The target is endolysin, with this sequence: MTPSEKCLKLIREFEGCRLEAYKCPAGKLTIGYGWTRPVDGVPIHAGMKITKETAERLLKVGADEYGREVSSALRVSVSQSQFDALVSFAYNFGLPVLSGSTLLRKLNAGDYAGAAAEFPRWNKSKGKPLPGLTRRREAERCLFLS

The starting minibinder: SRTRREEILEILEDLAENLPGSPLIVAAARAIRRAPDDDVRRVLRRWVARIRRTFGAQFAYLYFRRLQ

Folding the sequences together gives this model.
């Protein structure tokens, strides 16, 4: 199973697209839709620019990679919409967070409703909710339940 | 008002509930509980470095920025 256009649409909405390298809040050089790895073998550097076409290619590459990792971590069947929601979550937080989460534990135990209820918990910075993360988790939860 | 230690532990205890498969979070909380009051930030920085390696820089930033 691979991420659908619904997954990519969510990632585009919440990551935004930057065609010139910038430092993310964590201080990491970033480009495109939250991409932090080399672009065609070239490490990201200050002043680096890419095209929209390259940003879309990197988004697809990144989503597909997370899709394979999510598939490997699943022990139960999921719908396309459930899969897309999980990939969007992993794109935001990384697979180590998803893999260690109560969300994935509940899902792998067959508790789909319990897993859906876990998405809103992942909305914090320094212990306090951020509106942007809250909106993203709700969009992912709604997709998971659709 | 809350102390720096109390604020850090609130974050770590919440993460332990959400990430039950990670002994790293529990170990970090234990270390913060034991740290002398004037050493809490230094102890946190050591454990955040490990959290960053395990969960990534974005995750570590979201939870622990300005507390180190």
């Amino acid at each position: 199973m691979t991420p659908s256009e619904k997954c990519l649409k969510l990632i585009r909405e919440f990551e935004g697209c930057r065609l010139e390298a910038y430092k993310c809040p964590a201080g990491k050089l970033t480009i495109g839709y939250g991409w932090t790895r080399p672009v065609d073998g070239v490490p990201i550097h200050a002043g680096m620019k890419i095209t929209k076409e390259t940003a879309e290619r990197l988004l697809k590459v990144g989503a597909d990679e997370y899709g394979r990792e999510v598939s490997s971590a699943l022990r139960v069947s999921v719908s396309q919409s459930q899969f897309d929601a999980l990939v969007s979550f992993a794109y935001n937080f990384g697979l180590p967070v998803l893999s260690g989460s109560t969300l994935l534990r509940k899902l792998n135990a067959g508790d789909y409703a319990g897993a859906a209820a876990e998405f809103p918990r992942w909305n914090k910075s320094k212990g306090k909710p951020l509106p942007g993360l809250t909106r993203r988790r709700e969009a992912e939860r709604c997709l998971f339940l659709s | 008002s809350r102390t720096r230690r109390e604020e850090i532990l609130e974050i770590l205890e919440d993460l332990a509930e959400n990430l039950p498969g990670s002994p790293l979070i529990v170990a970090a909380a234990r270390a913060i509980r034991r740290a002398p009051d004037d050493d809490v930030r230094r102890v946190l920085r050591r454990w955040v470095a490990r959290i960053r390696r395990t969960f990534g820089a974005q995750f570590a930033y979201l939870y622990f920025r300005r507390l180190q």

Every structure and outcome here is a computer prediction, and none has been measured in the lab.

Say we put Ile11Trp and Asp14Gln into the binder's first helix. Gain, loss, or no real change in predicted binding?

Result: A large loss, so the starting design remains the baseline. Binder Ile11 rests against target Lys126 and binder Asp14 grazes target Lys124, but the variant cannot be placed reliably. Either the added bulk or the lost negative charge could be responsible.

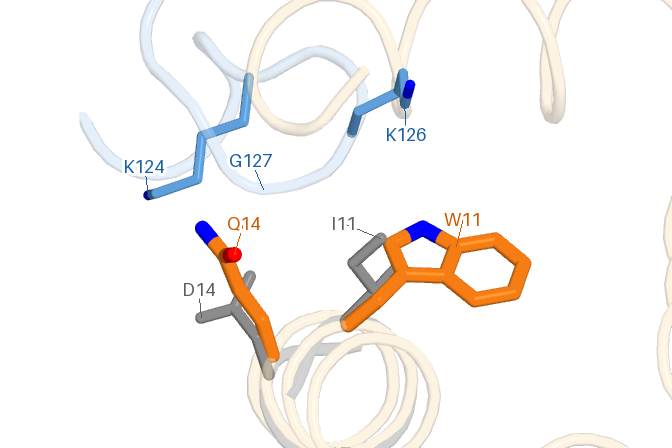
Ile11Trp and Asp14Gln overlaid on the baseline pose, with old side chains gray, new ones orange, and target Lys124, Lys126 and Gly127 blue. Only one of the repeated predictions is pictured each time, with dashes for its possible hydrogen bonds; only those that persist from model to model count as bonds in the text.

Is the Glu17Asp variant predicted to bind better, worse, or the same as the baseline?

Result: About the same, and the edit is not kept. This first-helix position hydrogen-bonds to target Thr102 through its backbone, a bond the shorter side chain leaves intact.

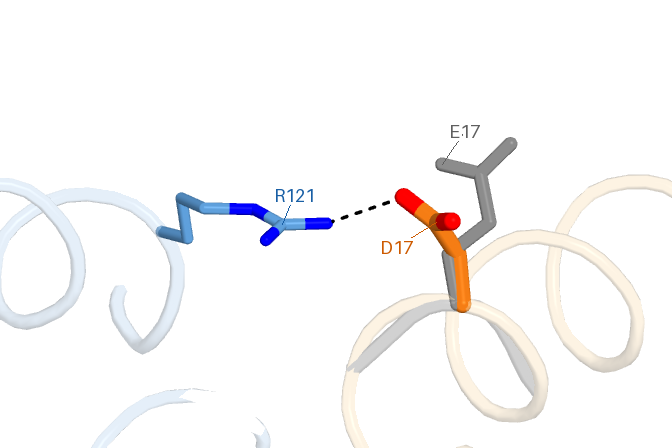
Glu17Asp beside target Arg121.

Do Tyr61Ala and Arg66Gly leave the target bound more firmly in the prediction?

Result: Yes, far more firmly, and this becomes the baseline. In the binder's fourth helix, Ala61 still touches target Ala26 but gives up Pro25. In the binder's tail, Gly66 removes a positive charge near target Lys126, and binder Arg65 also leaves that lysine. Relief of repulsion is a plausible explanation, though the edits are not tested separately.

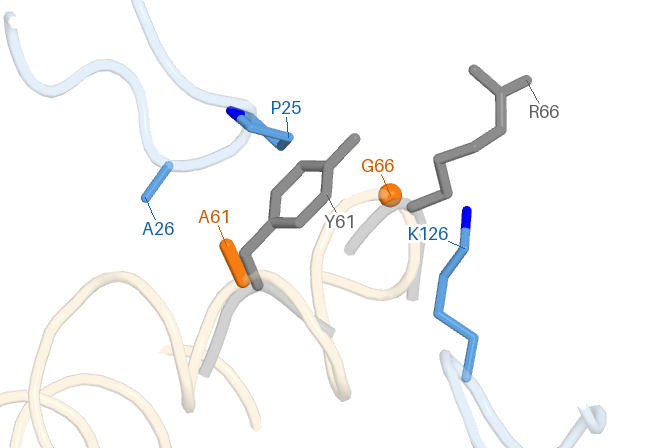
Tyr61Ala and Arg66Gly with target Pro25, Ala26 and Lys126.

Is a variant with Leu19Val and Tyr63Trp worth pursuing?

Result: No, it is predicted to bind far worse. Binder Leu19 nestles among target Val97, Gly100, Ser101 and Trp122, while binder Tyr63, in the fourth helix, only brushes the target. The variant has no dependable pose, so valine's shorter reach and tryptophan's bulk both remain suspects.

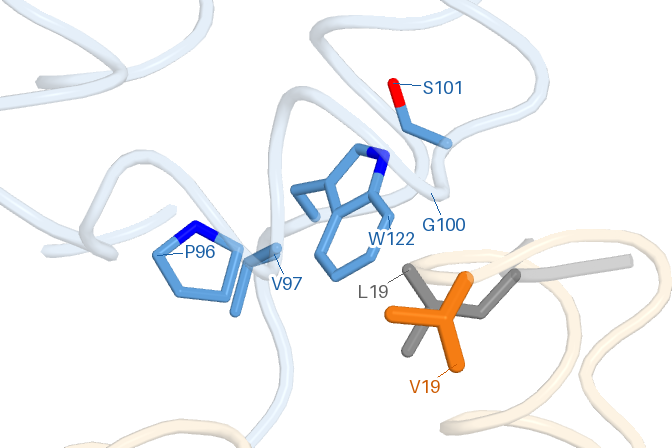
Leu19Val overlaid on the baseline pose, with target Val97, Gly100, Ser101 and Trp122.

Suppose we pair Phe55Met with Tyr63Trp. Does predicted binding gain, lose, or hold steady?

Result: It loses heavily. In the binder's third helix, Met55 keeps target Val97 but loses Pro96. Binder Trp63 now presses on target Lys124, binder Asp14 forms a salt bridge with that lysine, and binder Gly21 gains a backbone bond to target Gly100. These contacts hardly explain the drop, though Tyr63Trp is shared with the previous loss.

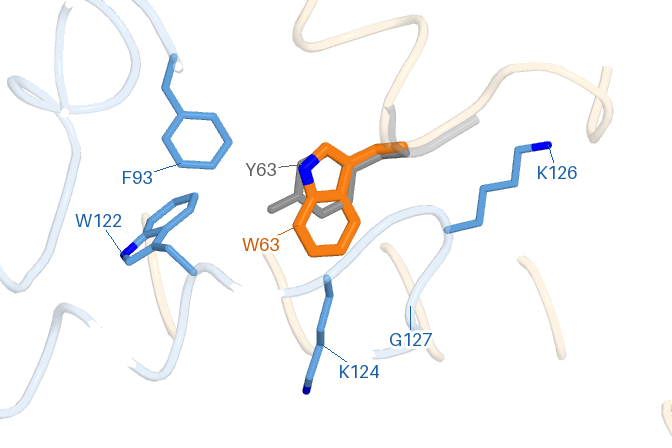
Tyr63Trp among target Phe93, Trp122, Lys124 and Lys126.

How does Asp14Tyr compare with the baseline for predicted binding: better, worse, or the same?

Result: Far worse, with no trustworthy placement on the target. Binder Asp14 only skims target Lys124, yet this edit alone does the damage. A small acid probably suits that positively charged neighborhood better than a large neutral ring.

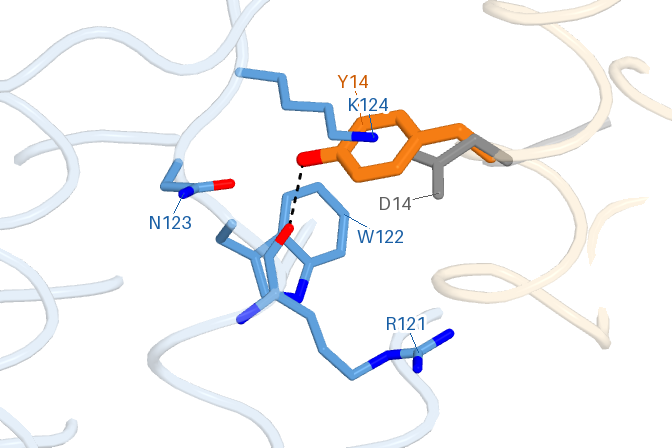
Asp14Tyr near target Arg121, Trp122, Asn123 and Lys124.

Would you expect a firmer hold from Ile11Glu, Pro20His, Phe55Leu and Phe59Met together?

Result: No, the predicted hold is far weaker. Binder Glu11 touches target Gly127 instead of Lys126, binder Leu55 nearly lets go of target Pro96 and Val97, and binder Leu19 loses target Val97 and Ser101. There are new contacts too: the binder's His20 hydrogen-bonds to target Gly100 and Arg105, its Met59 reaches target Phe93 and Trp122, and its Asp14 pairs with target Arg121 and Lys124. Lost hydrophobic packing may outweigh these, but no single edit can be blamed.

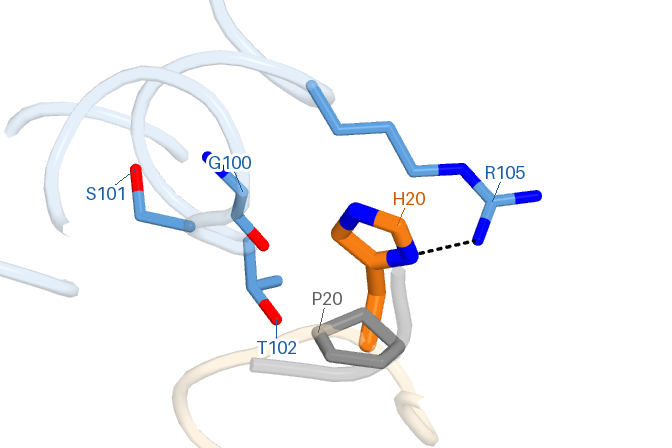
Pro20His with target Gly100, Ser101, Thr102 and Arg105.

Is the combination of Glu17Asp, Asn18Lys, Tyr63Gln and Arg65Gly worth taking further?

Result: No, its computed binding is far worse and its pose uncertain. In the baseline, binder Glu17 and Asn18 both engage target Arg121, so a lysine at 18 could bring repulsion. The binder also gives up the Tyr63 ring and the Arg65 side chain that touches target Pro25, leaving the cause unresolved.

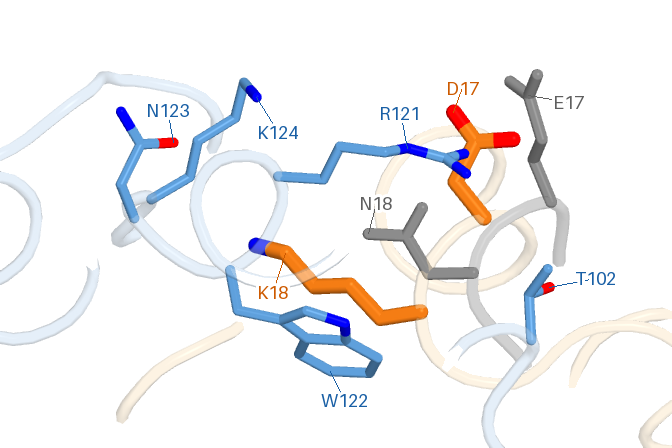
Asn18Lys and Glu17Asp overlaid on the baseline pose, with target Thr102, Arg121 and Trp122.

Say we introduce Glu7Asn, Phe59Leu, Ala61Tyr and Arg65Gly. Gain, loss, or no real change?

Result: A predicted gain, and all four edits enter the baseline. In the binder's fourth helix, Leu59 reaches target Phe93 as well as Val97, and the restored Tyr61 covers target Pro25 and Ala26. Binder Gln58 also meets Phe93, although binder Leu62 stops packing against target Ser125. Binder Gly65 makes little contact and Asn7 nothing steady, so better packing along the helix is the likeliest reading, though no edit is isolated.

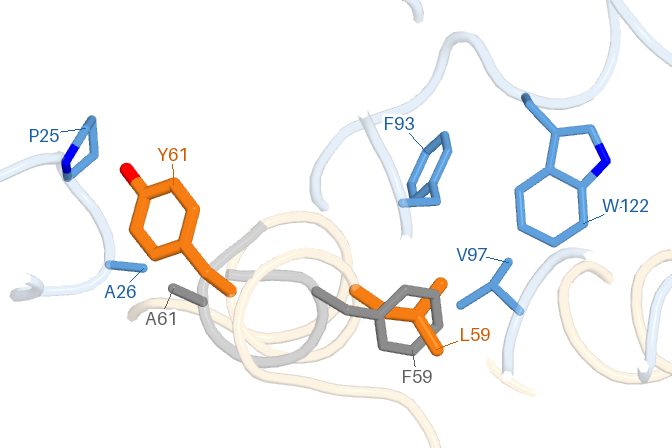
Phe59Leu and Ala61Tyr with target Pro25, Ala26, Phe93 and Val97.

With Asn18Ser and Tyr63Asp, is modelled binding better, worse, or the same?

Result: Far worse, and no convincing pose emerges. Binder Asn18 hydrogen-bonds to target Arg121 and lies against Trp122, which serine may be too short to do. Replacing the binder's Tyr63 ring with an acid could equally be at fault.

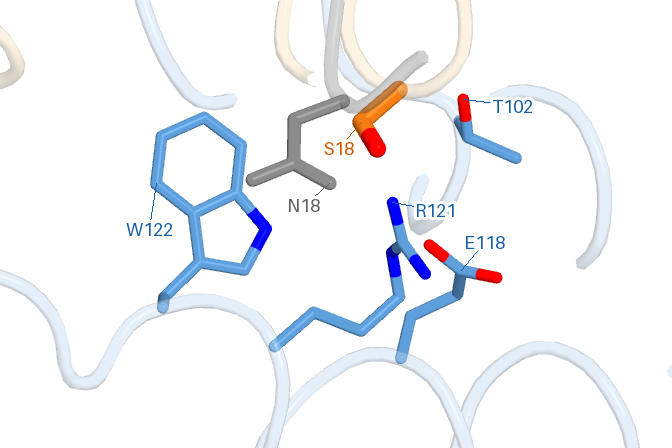
Asn18Ser overlaid on the baseline pose, with target Thr102, Glu118, Arg121 and Trp122.

I'm curious whether Asn18Tyr, Gln58Ile, Tyr61Ile and Leu62Trp tighten the predicted grip. Do they?

Result: No, they loosen it. Binder Tyr18 bonds to the backbone of target Arg121 instead of its side chain, and both new isoleucines keep their predecessors' partners. Binder Trp62 adds target Asn92 and binder Tyr63 settles against target Lys124, but binder Leu59 loses target Phe93. Crowding around Phe93 is one possible cause.

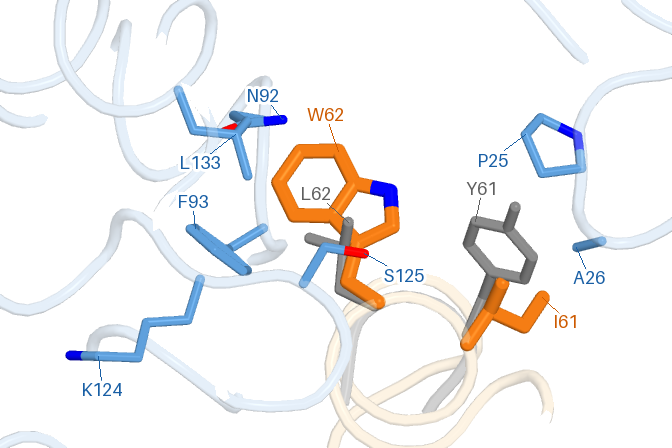
Leu62Trp and Tyr61Ile with target Pro25, Ala26, Asn92, Phe93 and Leu133.

Is Tyr63Glu worth pursuing on its own?

Result: No, it is predicted to bind far worse and cannot be positioned with confidence. Binder Tyr63 only lightly touches target Arg121, Trp122, Lys124 and Lys126, so direct contacts do not explain this. Every trial replacing it has lost heavily, which suggests that tyrosine helps hold the binding face in shape.

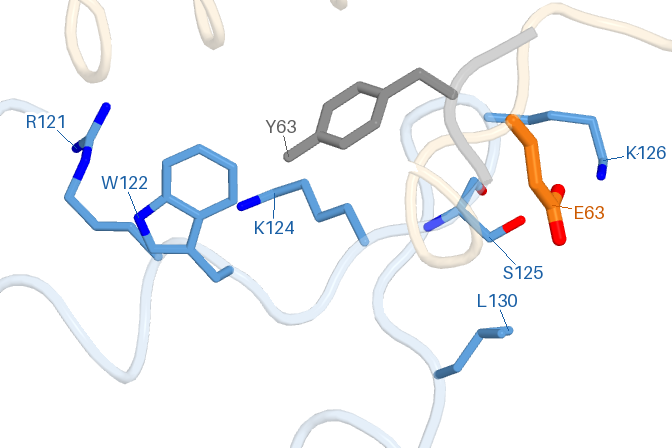
Tyr63Glu overlaid on the baseline pose, with target Arg121, Trp122, Lys124 and Lys126.

Suppose we make Phe55Tyr. Is that a gain, a loss, or neither?

Result: No real change in predicted binding, and the baseline stands. Either ring lies on target Pro96 and Val97, and the added hydroxyl seems to matter little.

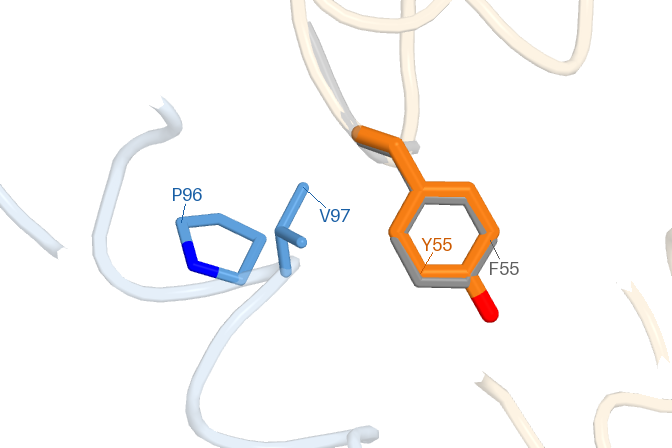
Phe55Tyr with target Pro96 and Val97.

Can you tell me whether Pro20Asp is better, worse, or the same for binding?

Result: Better in the prediction, and it becomes the baseline. In the loop after the binder's first helix, Asp20 adds a salt bridge to target Arg105. Unlike proline, it also has a backbone NH, and its backbone now hydrogen-bonds to target Thr102. These gains apparently outweigh binder Leu19 losing target Val97, Gly100 and Ser101.

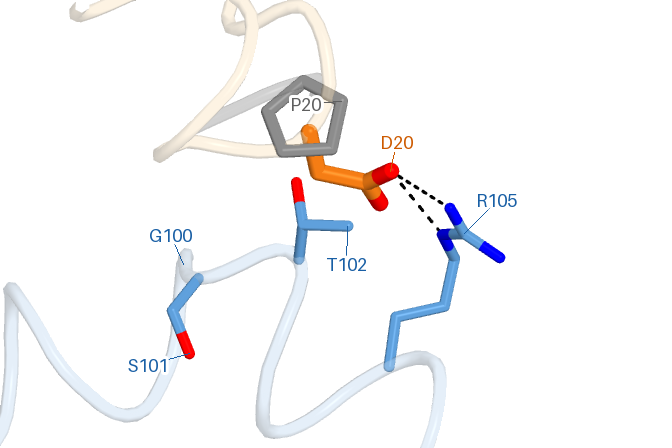
Pro20Asp with target Gly100, Ser101, Thr102 and Arg105.

Does Leu62Gln leave the target more firmly bound?

Result: No, the modelled hold is about as firm, and the edit is dropped. Binder Gln62 keeps the contact with target Phe93 and the backbone bonds to Ser125 and Lys126. It adds packing on target Ser125 and Leu133 and a bond to the backbone of Lys124, which also pairs with binder Asp14. The cost of partly burying a polar amide may cancel these additions.

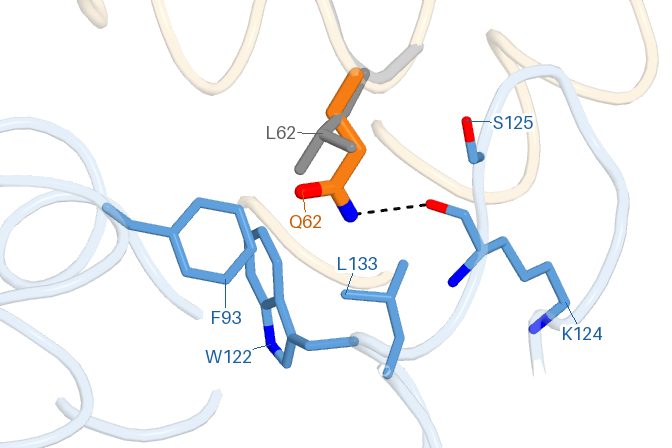
Leu62Gln with target Phe93, Lys124, Ser125 and Leu133.

Does Asp20Pro with Tyr61Glu deserve a follow-up?

Result: No, predicted binding is far worse. Binder Pro20 forfeits the salt bridge to target Arg105, and both it and binder Asn18 lose a backbone bond to target Thr102, although binder Leu19 recovers its packing. Undoing Pro20Asp probably explains part of the drop. Binder Glu61 still touches target Pro25 and Ala26, but its charge may suit that nonpolar patch poorly.

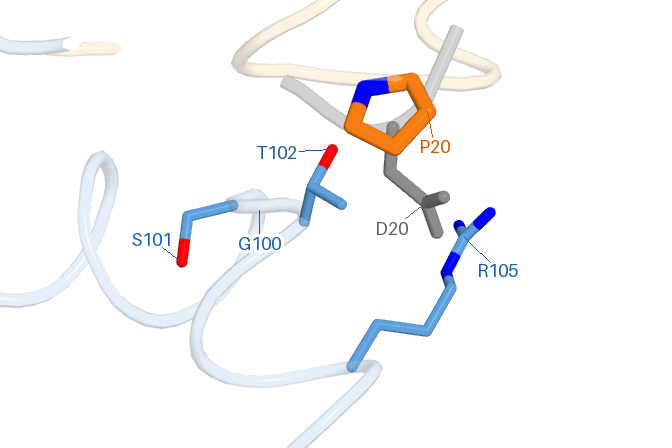
Asp20Pro with target Gly100, Ser101, Thr102 and Arg105.

Say we try Glu17Asp on the present baseline. Gain, loss, or no real change?

Result: No real change is predicted, so the binder keeps Glu17. Either acid forms a salt bridge with target Arg121 and retains the backbone bond to target Thr102.

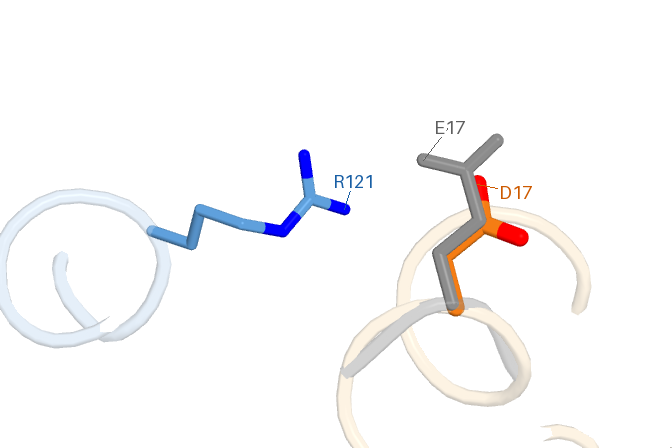
Glu17Asp near target Arg121.

The best design overall carries Glu7Asn, Pro20Asp, Phe59Leu, Arg65Gly and Arg66Gly. It has a confidently modelled interface and is predicted to bind far better than the start.

Its sequence: SRTRRENILEILEDLAENLDGSPLIVAAARAIRRAPDDDVRRVLRRWVARIRRTFGAQLAYLYFGGLQ

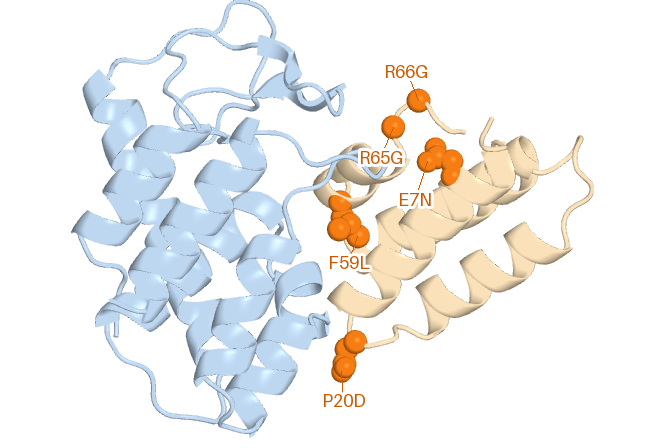
The whole final complex, with the target pale blue, the binder pale orange, and side chains that differ from the start as orange spheres.

So what does this target want? The predictions favor acids at binder positions 14, 17 and 20, facing target Arg121 and Arg105, with binder Asn18 bonding to target Thr102 and Arg121. Opposite the target's nonpolar patches, they favor an aromatic ring at binder position 55 near Val97, leucine at 59 across Phe93 and Val97, and tyrosine at 61 over Pro25 and Ala26, though the last two are supported only in combination. Binder position 62 bonds through its backbone to target Ser125 and Lys126 and accepts leucine or glutamine.

The predictions argue against replacing binder Asp14 or Tyr63, however light their contacts can look. On the weaker evidence of combined edits, they also favor keeping binder Ile11, Asn18 and Leu19, and avoiding positive charge beside target Lys126.